Interviewer: Which surface does the binder cover? The target is a four-helix bundle protein from Cyclobacteriaceae, possibly one domain of it.

Target sequence: MEKHDSFEDLVCWQKAYELKTDIKRIVLDKLPKPERFELYSQIQSASRSATANIAEGWGRFHYLDSRKFYYNSRGSLAEIIDHLIEARDCGYISLEEFDCLKSQTLSAIRVLNGYIKYVKKKADSGEKGY

Starting binder, a 90-residue minibinder: SYDYSPFLHDPDVRAFYRAARAGDEDAFRILRRIARKADRGGKPFERILYDALAIADVLLDEDDDDDDSLLVQLIDLLMEAIAAFKRRHR

Designer: Mainly two helical stretches of the target, Asp9 to Lys15 and Arg110 to Lys122, which mix hydrophobic and charged side chains. The binder meets them chiefly with its third and fourth helices. Every structure and effect here is computed, and none is measured. Each step makes replacements in the binder and is compared with the working design, the best so far.

Interviewer: What is predicted for target engagement with A54L and V72Q?

Designer: Probably far weaker engagement, with no reliable placement of the binder. Its Ala54, in helix 3, grazes target Val11 and Val111, while Val72, in helix 4, rests against target Tyr118 and Lys121. Leucine may crowd the first site, or glutamine may be too polar for the second.

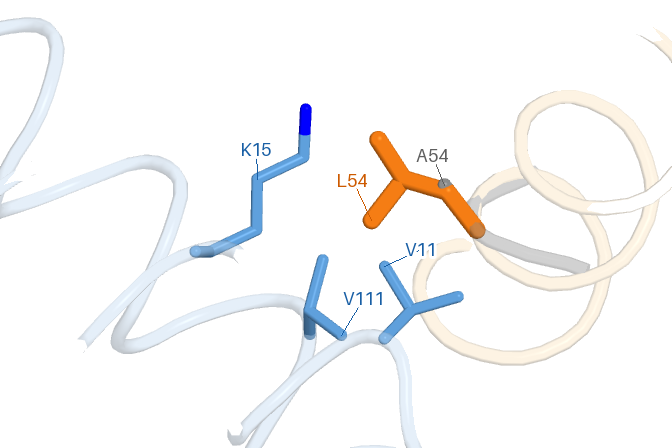
A54L overlaid on the earlier pose near target Val11 and Val111, with the old side chain gray, the new one orange and target residues blue. Here and below, any dashes link polar atoms that lie close in one sampled model; the text follows the consensus of the predictions, so the two can differ.

Interviewer: Could L60F with A83K give a tighter hold?

Designer: No, a far looser hold is predicted, and the arrangement becomes uncertain. Binder Leu60 lies against target Gly114, Lys117 and Tyr118, where a rigid ring may not fit. Binder Ala83 has no steady target contact, but its replacement could still contribute.

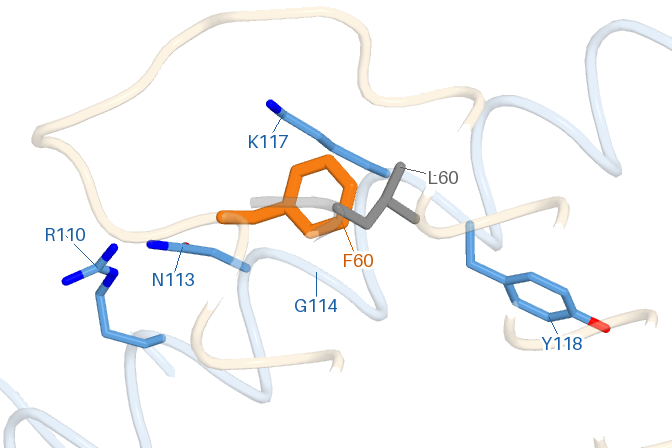
L60F on the earlier pose, beside target Gly114, Lys117 and Tyr118.

Interviewer: Would you keep or drop a variant with F7W, D76E and E80H?

Designer: Drop it; predicted binding suffers badly, leaving no trustworthy complex. The binder's loop residue Phe7 touches target Lys15, and its Glu80 has no lasting partner. Its Asp76 hydrogen-bonds to target Tyr118 and forms a salt bridge with Lys122. Glutamate keeps that charge, but its extra length may spoil the geometry.

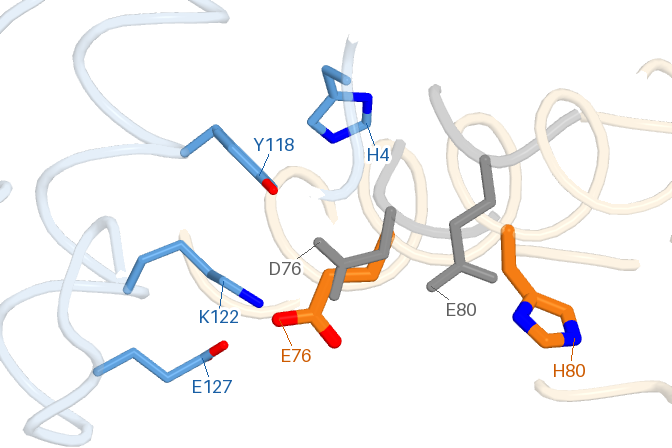
D76E and E80H on the earlier pose, with target Tyr118 and Lys122.

Interviewer: Is the Y2S, I82N variant predicted to be the better binder?

Designer: No, far worse, with no dependable binding mode. Binder Tyr2 hydrogen-bonds to target Ser107 and leans on Arg110, while Ile82 meets target Asp9. Both become smaller and more polar, which may cost contact area or, in helix 4, stability.

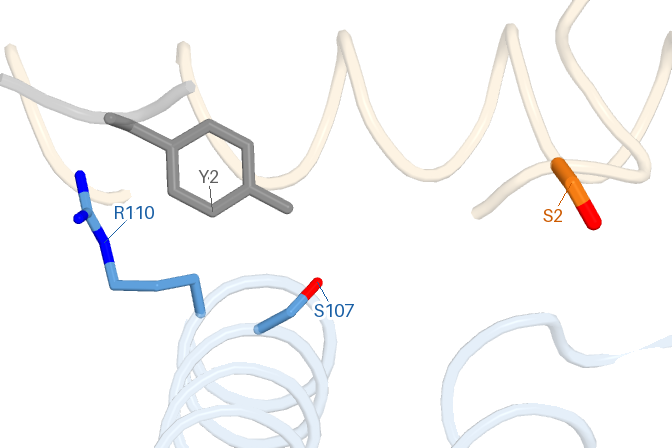
Y2S on the earlier pose, near target Ser107 and Arg110.

Interviewer: How should E62D, D65H and E80G affect engagement?

Designer: Probably far weaker engagement; the binder cannot be placed with confidence. Its Glu62 pairs with target Arg110, which a shorter aspartate might not reach, and its Asp65 only brushes target Lys121. Glycine at 80 could also loosen helix 4.

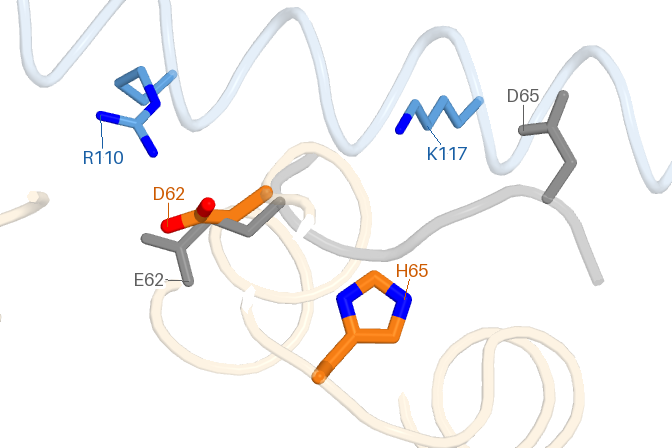
E62D and D65H on the earlier pose, with target Arg110 and Lys117.

Interviewer: Could Y50Q and I75M tighten the hold?

Designer: No, the predicted hold is far looser, and no clear complex emerges. Binder Tyr50 covers target Asp9, Val11 and Gln14, and Ile75 sits against target Tyr118. Trading a broad ring and a branched side chain for flexible ones may weaken both patches.

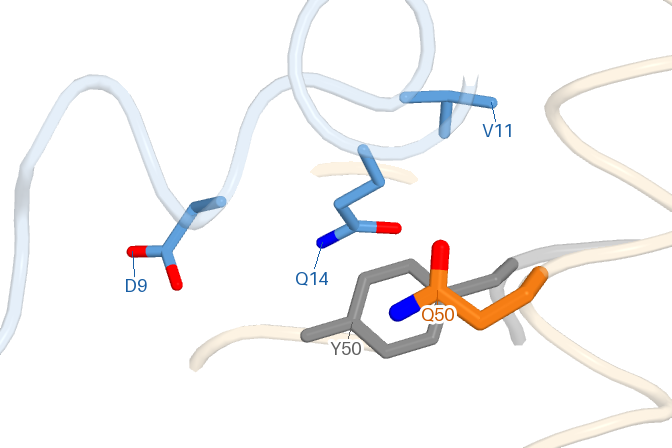
Y50Q beside target Asp9, Val11 and Gln14.

Interviewer: Would you keep or drop V72I with M79R?

Designer: Keep it; predicted binding improves, so this becomes the working design. Binder Ile72 retains valine's contacts with target Tyr118 and Lys121. Met79 touched target His4 and Tyr118; Arg79 gives up His4 but adds a hydrogen bond to Tyr118. Binder Lys86 also stops resting against target Asp9. A fuller fit around the tyrosine may explain the gain, though neither replacement is isolated.

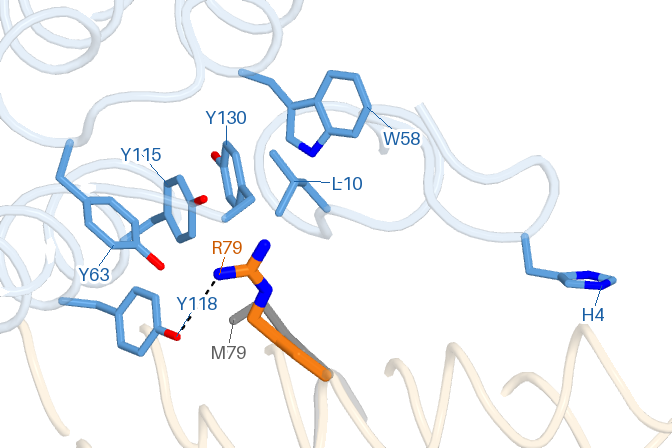
M79R among target His4, Tyr115 and Tyr118.

Interviewer: Is a variant with L53K, D61P and E62T predicted to bind better?

Designer: No, far worse, and its position on the target is unresolved. Binder Leu53 touches target Val11, an awkward neighbor for a charge. Binder Asp61 and Glu62 both form salt bridges with target Arg110, which neither new residue can do. Proline may also distort helix 3.

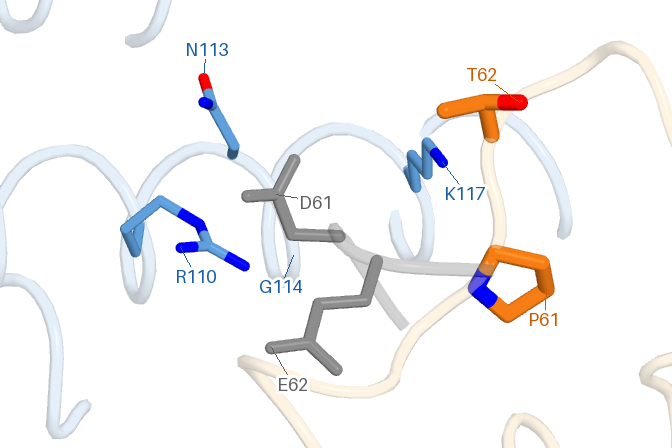
D61P and E62T on the earlier pose, near target Arg110 and Asn113.

Interviewer: What do you expect for engagement from D57E and L60R?

Designer: Probably far weaker engagement, without a credible docked structure. Binder Asp57 lies against target Val111, and glutamate puts a longer acid by that nonpolar surface. Arginine replaces the binder's hydrophobic Leu60 next to target Lys117, where like charges may repel.

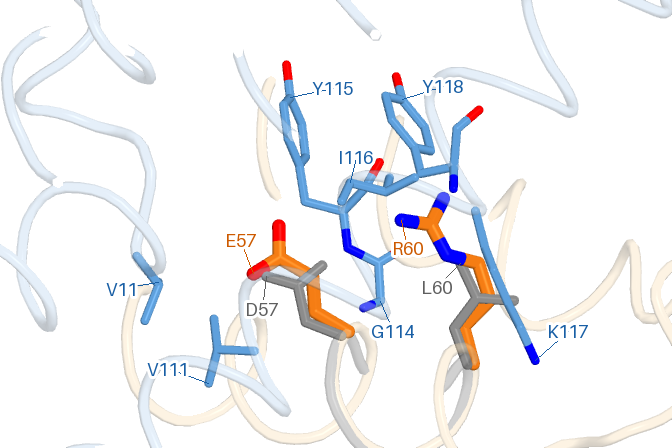
L60R and D57E on the earlier pose, with target Val111, Lys117 and Tyr118.

Interviewer: Could F7D, Y50Q and V58L give a tighter hold?

Designer: No, a far looser one is predicted, with the placement again in doubt. The binder loses the Phe7 ring by target Lys15 and the Tyr50 ring, which now also hydrogen-bonds to target Asp9. Its Val58, against target Arg110 and Val111, grows bulkier. Both Y50Q variants fare badly, which suggests that the ring matters without proving it.

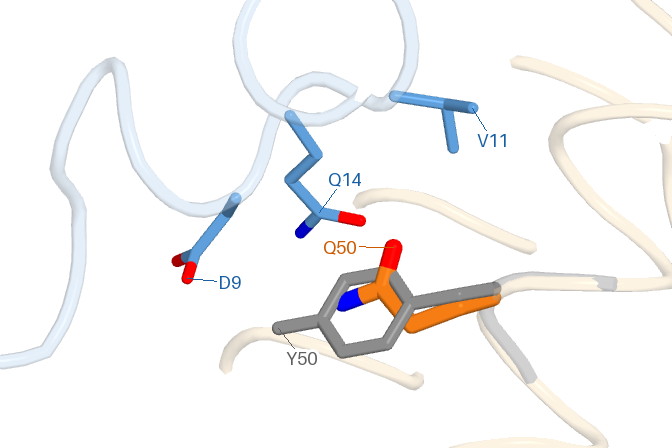
Y50Q on the earlier pose, with target Asp9, Val11 and Gln14.

Interviewer: Would you keep or drop F7V with R87G?

Designer: Drop it; predicted binding falls sharply, and no firm arrangement appears. Valine offers target Lys15 less surface than binder Phe7 does. Binder Arg87 has no steady target contact, but glycine could fray the end of helix 4.

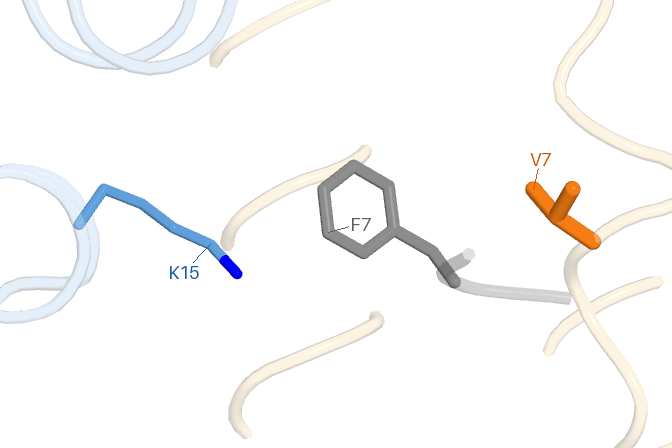
F7V on the earlier pose, beside target Lys15.

Interviewer: Is the Y50F, D63S variant predicted to be the better binder?

Designer: Yes, predicted better, and it becomes the working design. Binder Phe50 still meets target Asp9 and Gln14, though without tyrosine's hydrogen bond to Asp9 or its Val11 contact. In the loop after helix 3, binder Ser63 keeps aspartate's backbone hydrogen bond to target Lys117. The hydroxyl at 50 seems dispensable, but these contacts don't explain the gain.

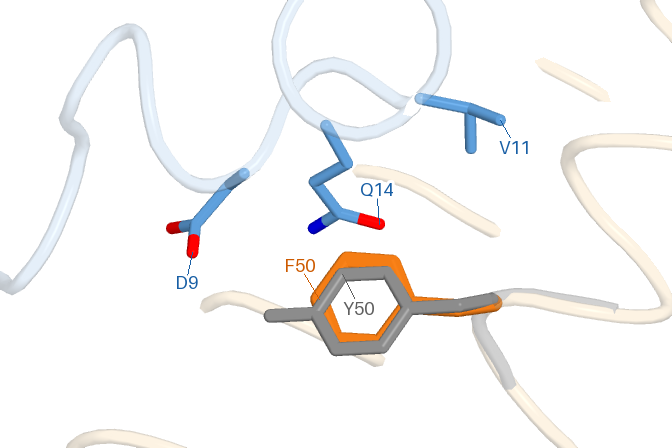
Y50F with target Asp9, Val11 and Gln14.

Interviewer: What would D61A and I72F do to engagement?

Designer: Probably weaken it. Binder Ala61 still touches target Asn113 but loses aspartate's contact and salt bridge with Arg110. Binder Phe72 keeps target Tyr118 and Lys121 and reaches Lys122 as well. The lost charge pair or the bulkier ring could be responsible; touching more residues need not mean a better fit.

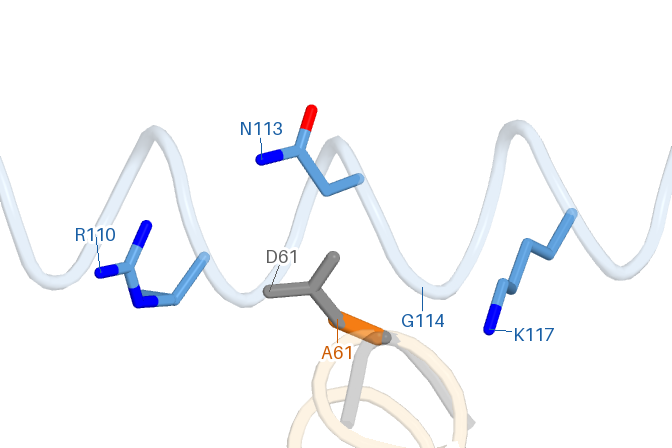
D61A near target Arg110 and Asn113.

Interviewer: Could E62K and R79Q tighten the hold?

Designer: No, the predicted hold is looser. Binder Glu62 forms a salt bridge with target Arg110, whereas Lys62 has no steady contact. Binder Gln79 preserves arginine's packing and hydrogen bond with target Tyr118. That makes the charge reversal the likelier cause, although it is not isolated.

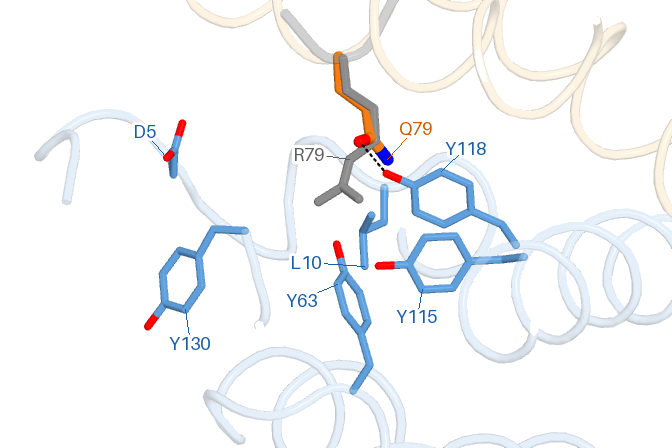
R79Q with target Tyr115 and Tyr118.

Interviewer: Would you keep or drop H9P, D57L and D61A together?

Designer: Keep them; predicted binding improves, making this the working design. Binder Asp57 touched only target Val111, while Leu57 extends to Gly114 and Tyr115. Binder Ala61 again keeps target Asn113 and gives up Arg110, and loop position 9 has no steady contact before or after.

Elsewhere, binder Asp68 gains a salt bridge with target Lys117, Lys86 settles back against target Asp9, and Tyr2 leaves target Ser107 and Arg110. Leucine plausibly suits this nonpolar patch better than an acid, but the credit belongs to the three replacements as a set.

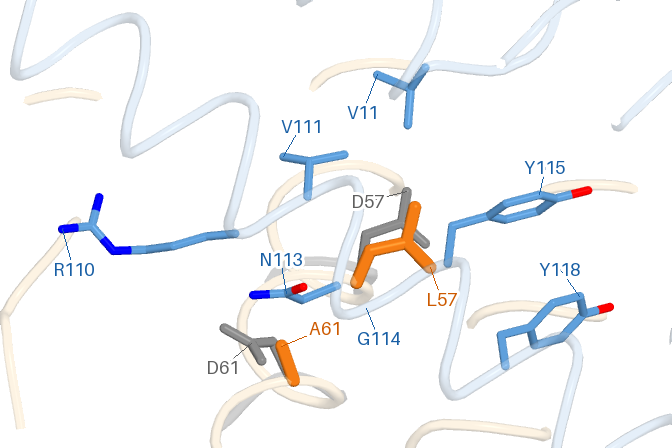
D57L and D61A among target Val111, Asn113, Gly114 and Tyr115.

Interviewer: Is the L57I, A61E variant predicted to bind better?

Designer: No, far worse. Binder Ile57 keeps target Val111 and Gly114 but loses Tyr115, and neighboring Val58 loses target Val111. Binder Glu61 adds target Gly114 to the Asn113 contact, with no salt bridge to Arg110. Isoleucine branches closer to the backbone than leucine and may fit poorly, or glutamate may crowd the site.

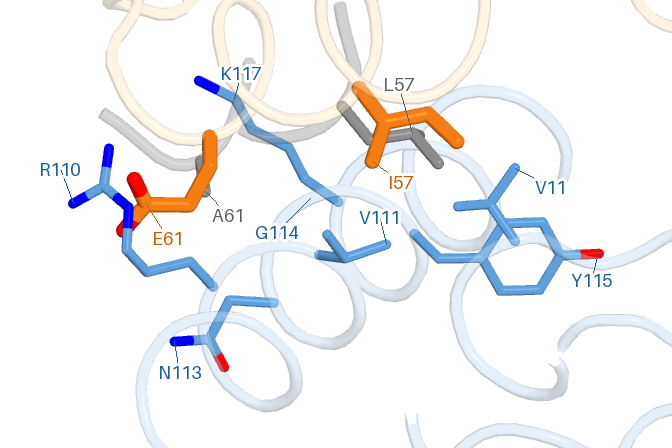
L57I and A61E with target Val111, Asn113, Gly114 and Tyr115.

Interviewer: What is predicted for engagement with A61D and A81I?

Designer: Probably little change, so the working design stays. Binder Asp61 adds a contact with target Arg110 to the one with Asn113, while position 81 has no steady partner either way. Binder Arg79 gains a hydrogen bond to target His4, and Asp68 loses its salt bridge with target Lys117. With Leu57 present, position 61 seems to accept alanine or aspartate.

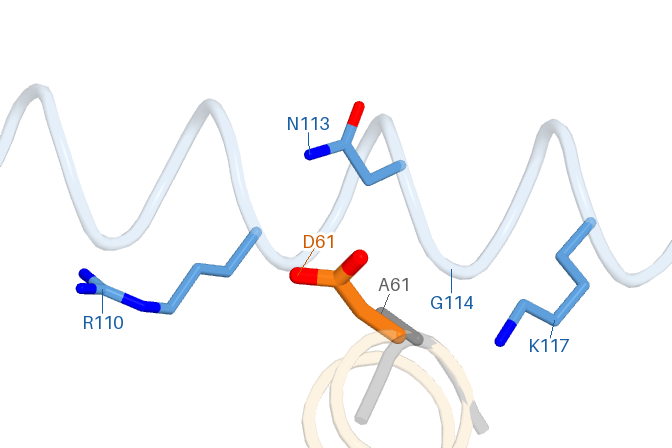
A61D beside target Arg110 and Asn113.

Interviewer: Could L57R with I75W give a tighter hold?

Designer: No, a far looser hold is predicted, with no convincing placement. Arginine brings a charge to where binder Leu57 meets target Val111, Gly114 and Tyr115. Tryptophan adds considerable bulk where binder Ile75 meets target Tyr118. Either could disrupt the fit.

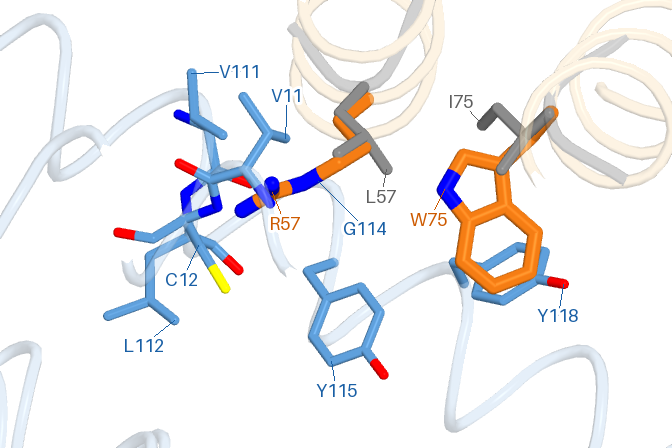
L57R and I75W on the earlier pose, with target Val111, Tyr115 and Tyr118.

Interviewer: Which design comes out best overall?

Designer: The one carrying H9P, Y50F, D57L, D61A, D63S, V72I and M79R. It is predicted to bind far better than the start, and its modelled interface is confident.

Final sequence: SYDYSPFLPDPDVRAFYRAARAGDEDAFRILRRIARKADRGGKPFERILFDALAIALVLLAESDDDDDSLLIQLIDLLREAIAAFKRRHR

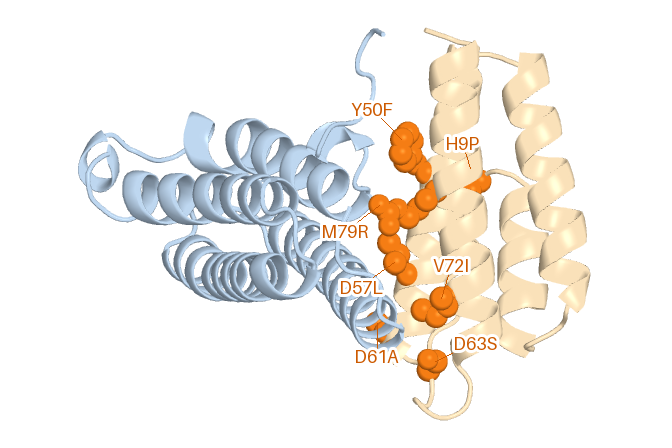
The final complex, with the target pale blue, the binder pale orange and side chains that differ from the start as orange spheres.

Interviewer: So what does this target want from a binder?

Designer: The predictions favor a closely fitted hydrophobic face on helix 3. Binder Phe50 covers target Asp9, Val11 and Gln14, with Leu53 and a small Ala54 also against Val11. Binder Leu57, Val58 and Leu60 follow the target helix from Arg110 to Tyr118. On helix 4, they favor surrounding target Tyr118 with medium aliphatic side chains at 72 and 75 and hydrogen-bonding partners at 76 and 79.

Polar contacts complete the final model. Binder Asp68 pairs with target Lys117 and Lys121, Asp76 with Lys122, and Lys86 with Asp9. Binder Ser63 hydrogen-bonds to target Lys117, and Tyr4 to Arg110.

The predictions disfavor variants with long charged side chains at binder positions 53, 57 or 60, extra bulk at 54 or 60, large rings at 72 or 75, or glutamine at 50. They also favor retaining binder Phe7 and Glu62, although neither is a steady contact in the final model. Because the replacements come in groups, each single-position preference remains an inference.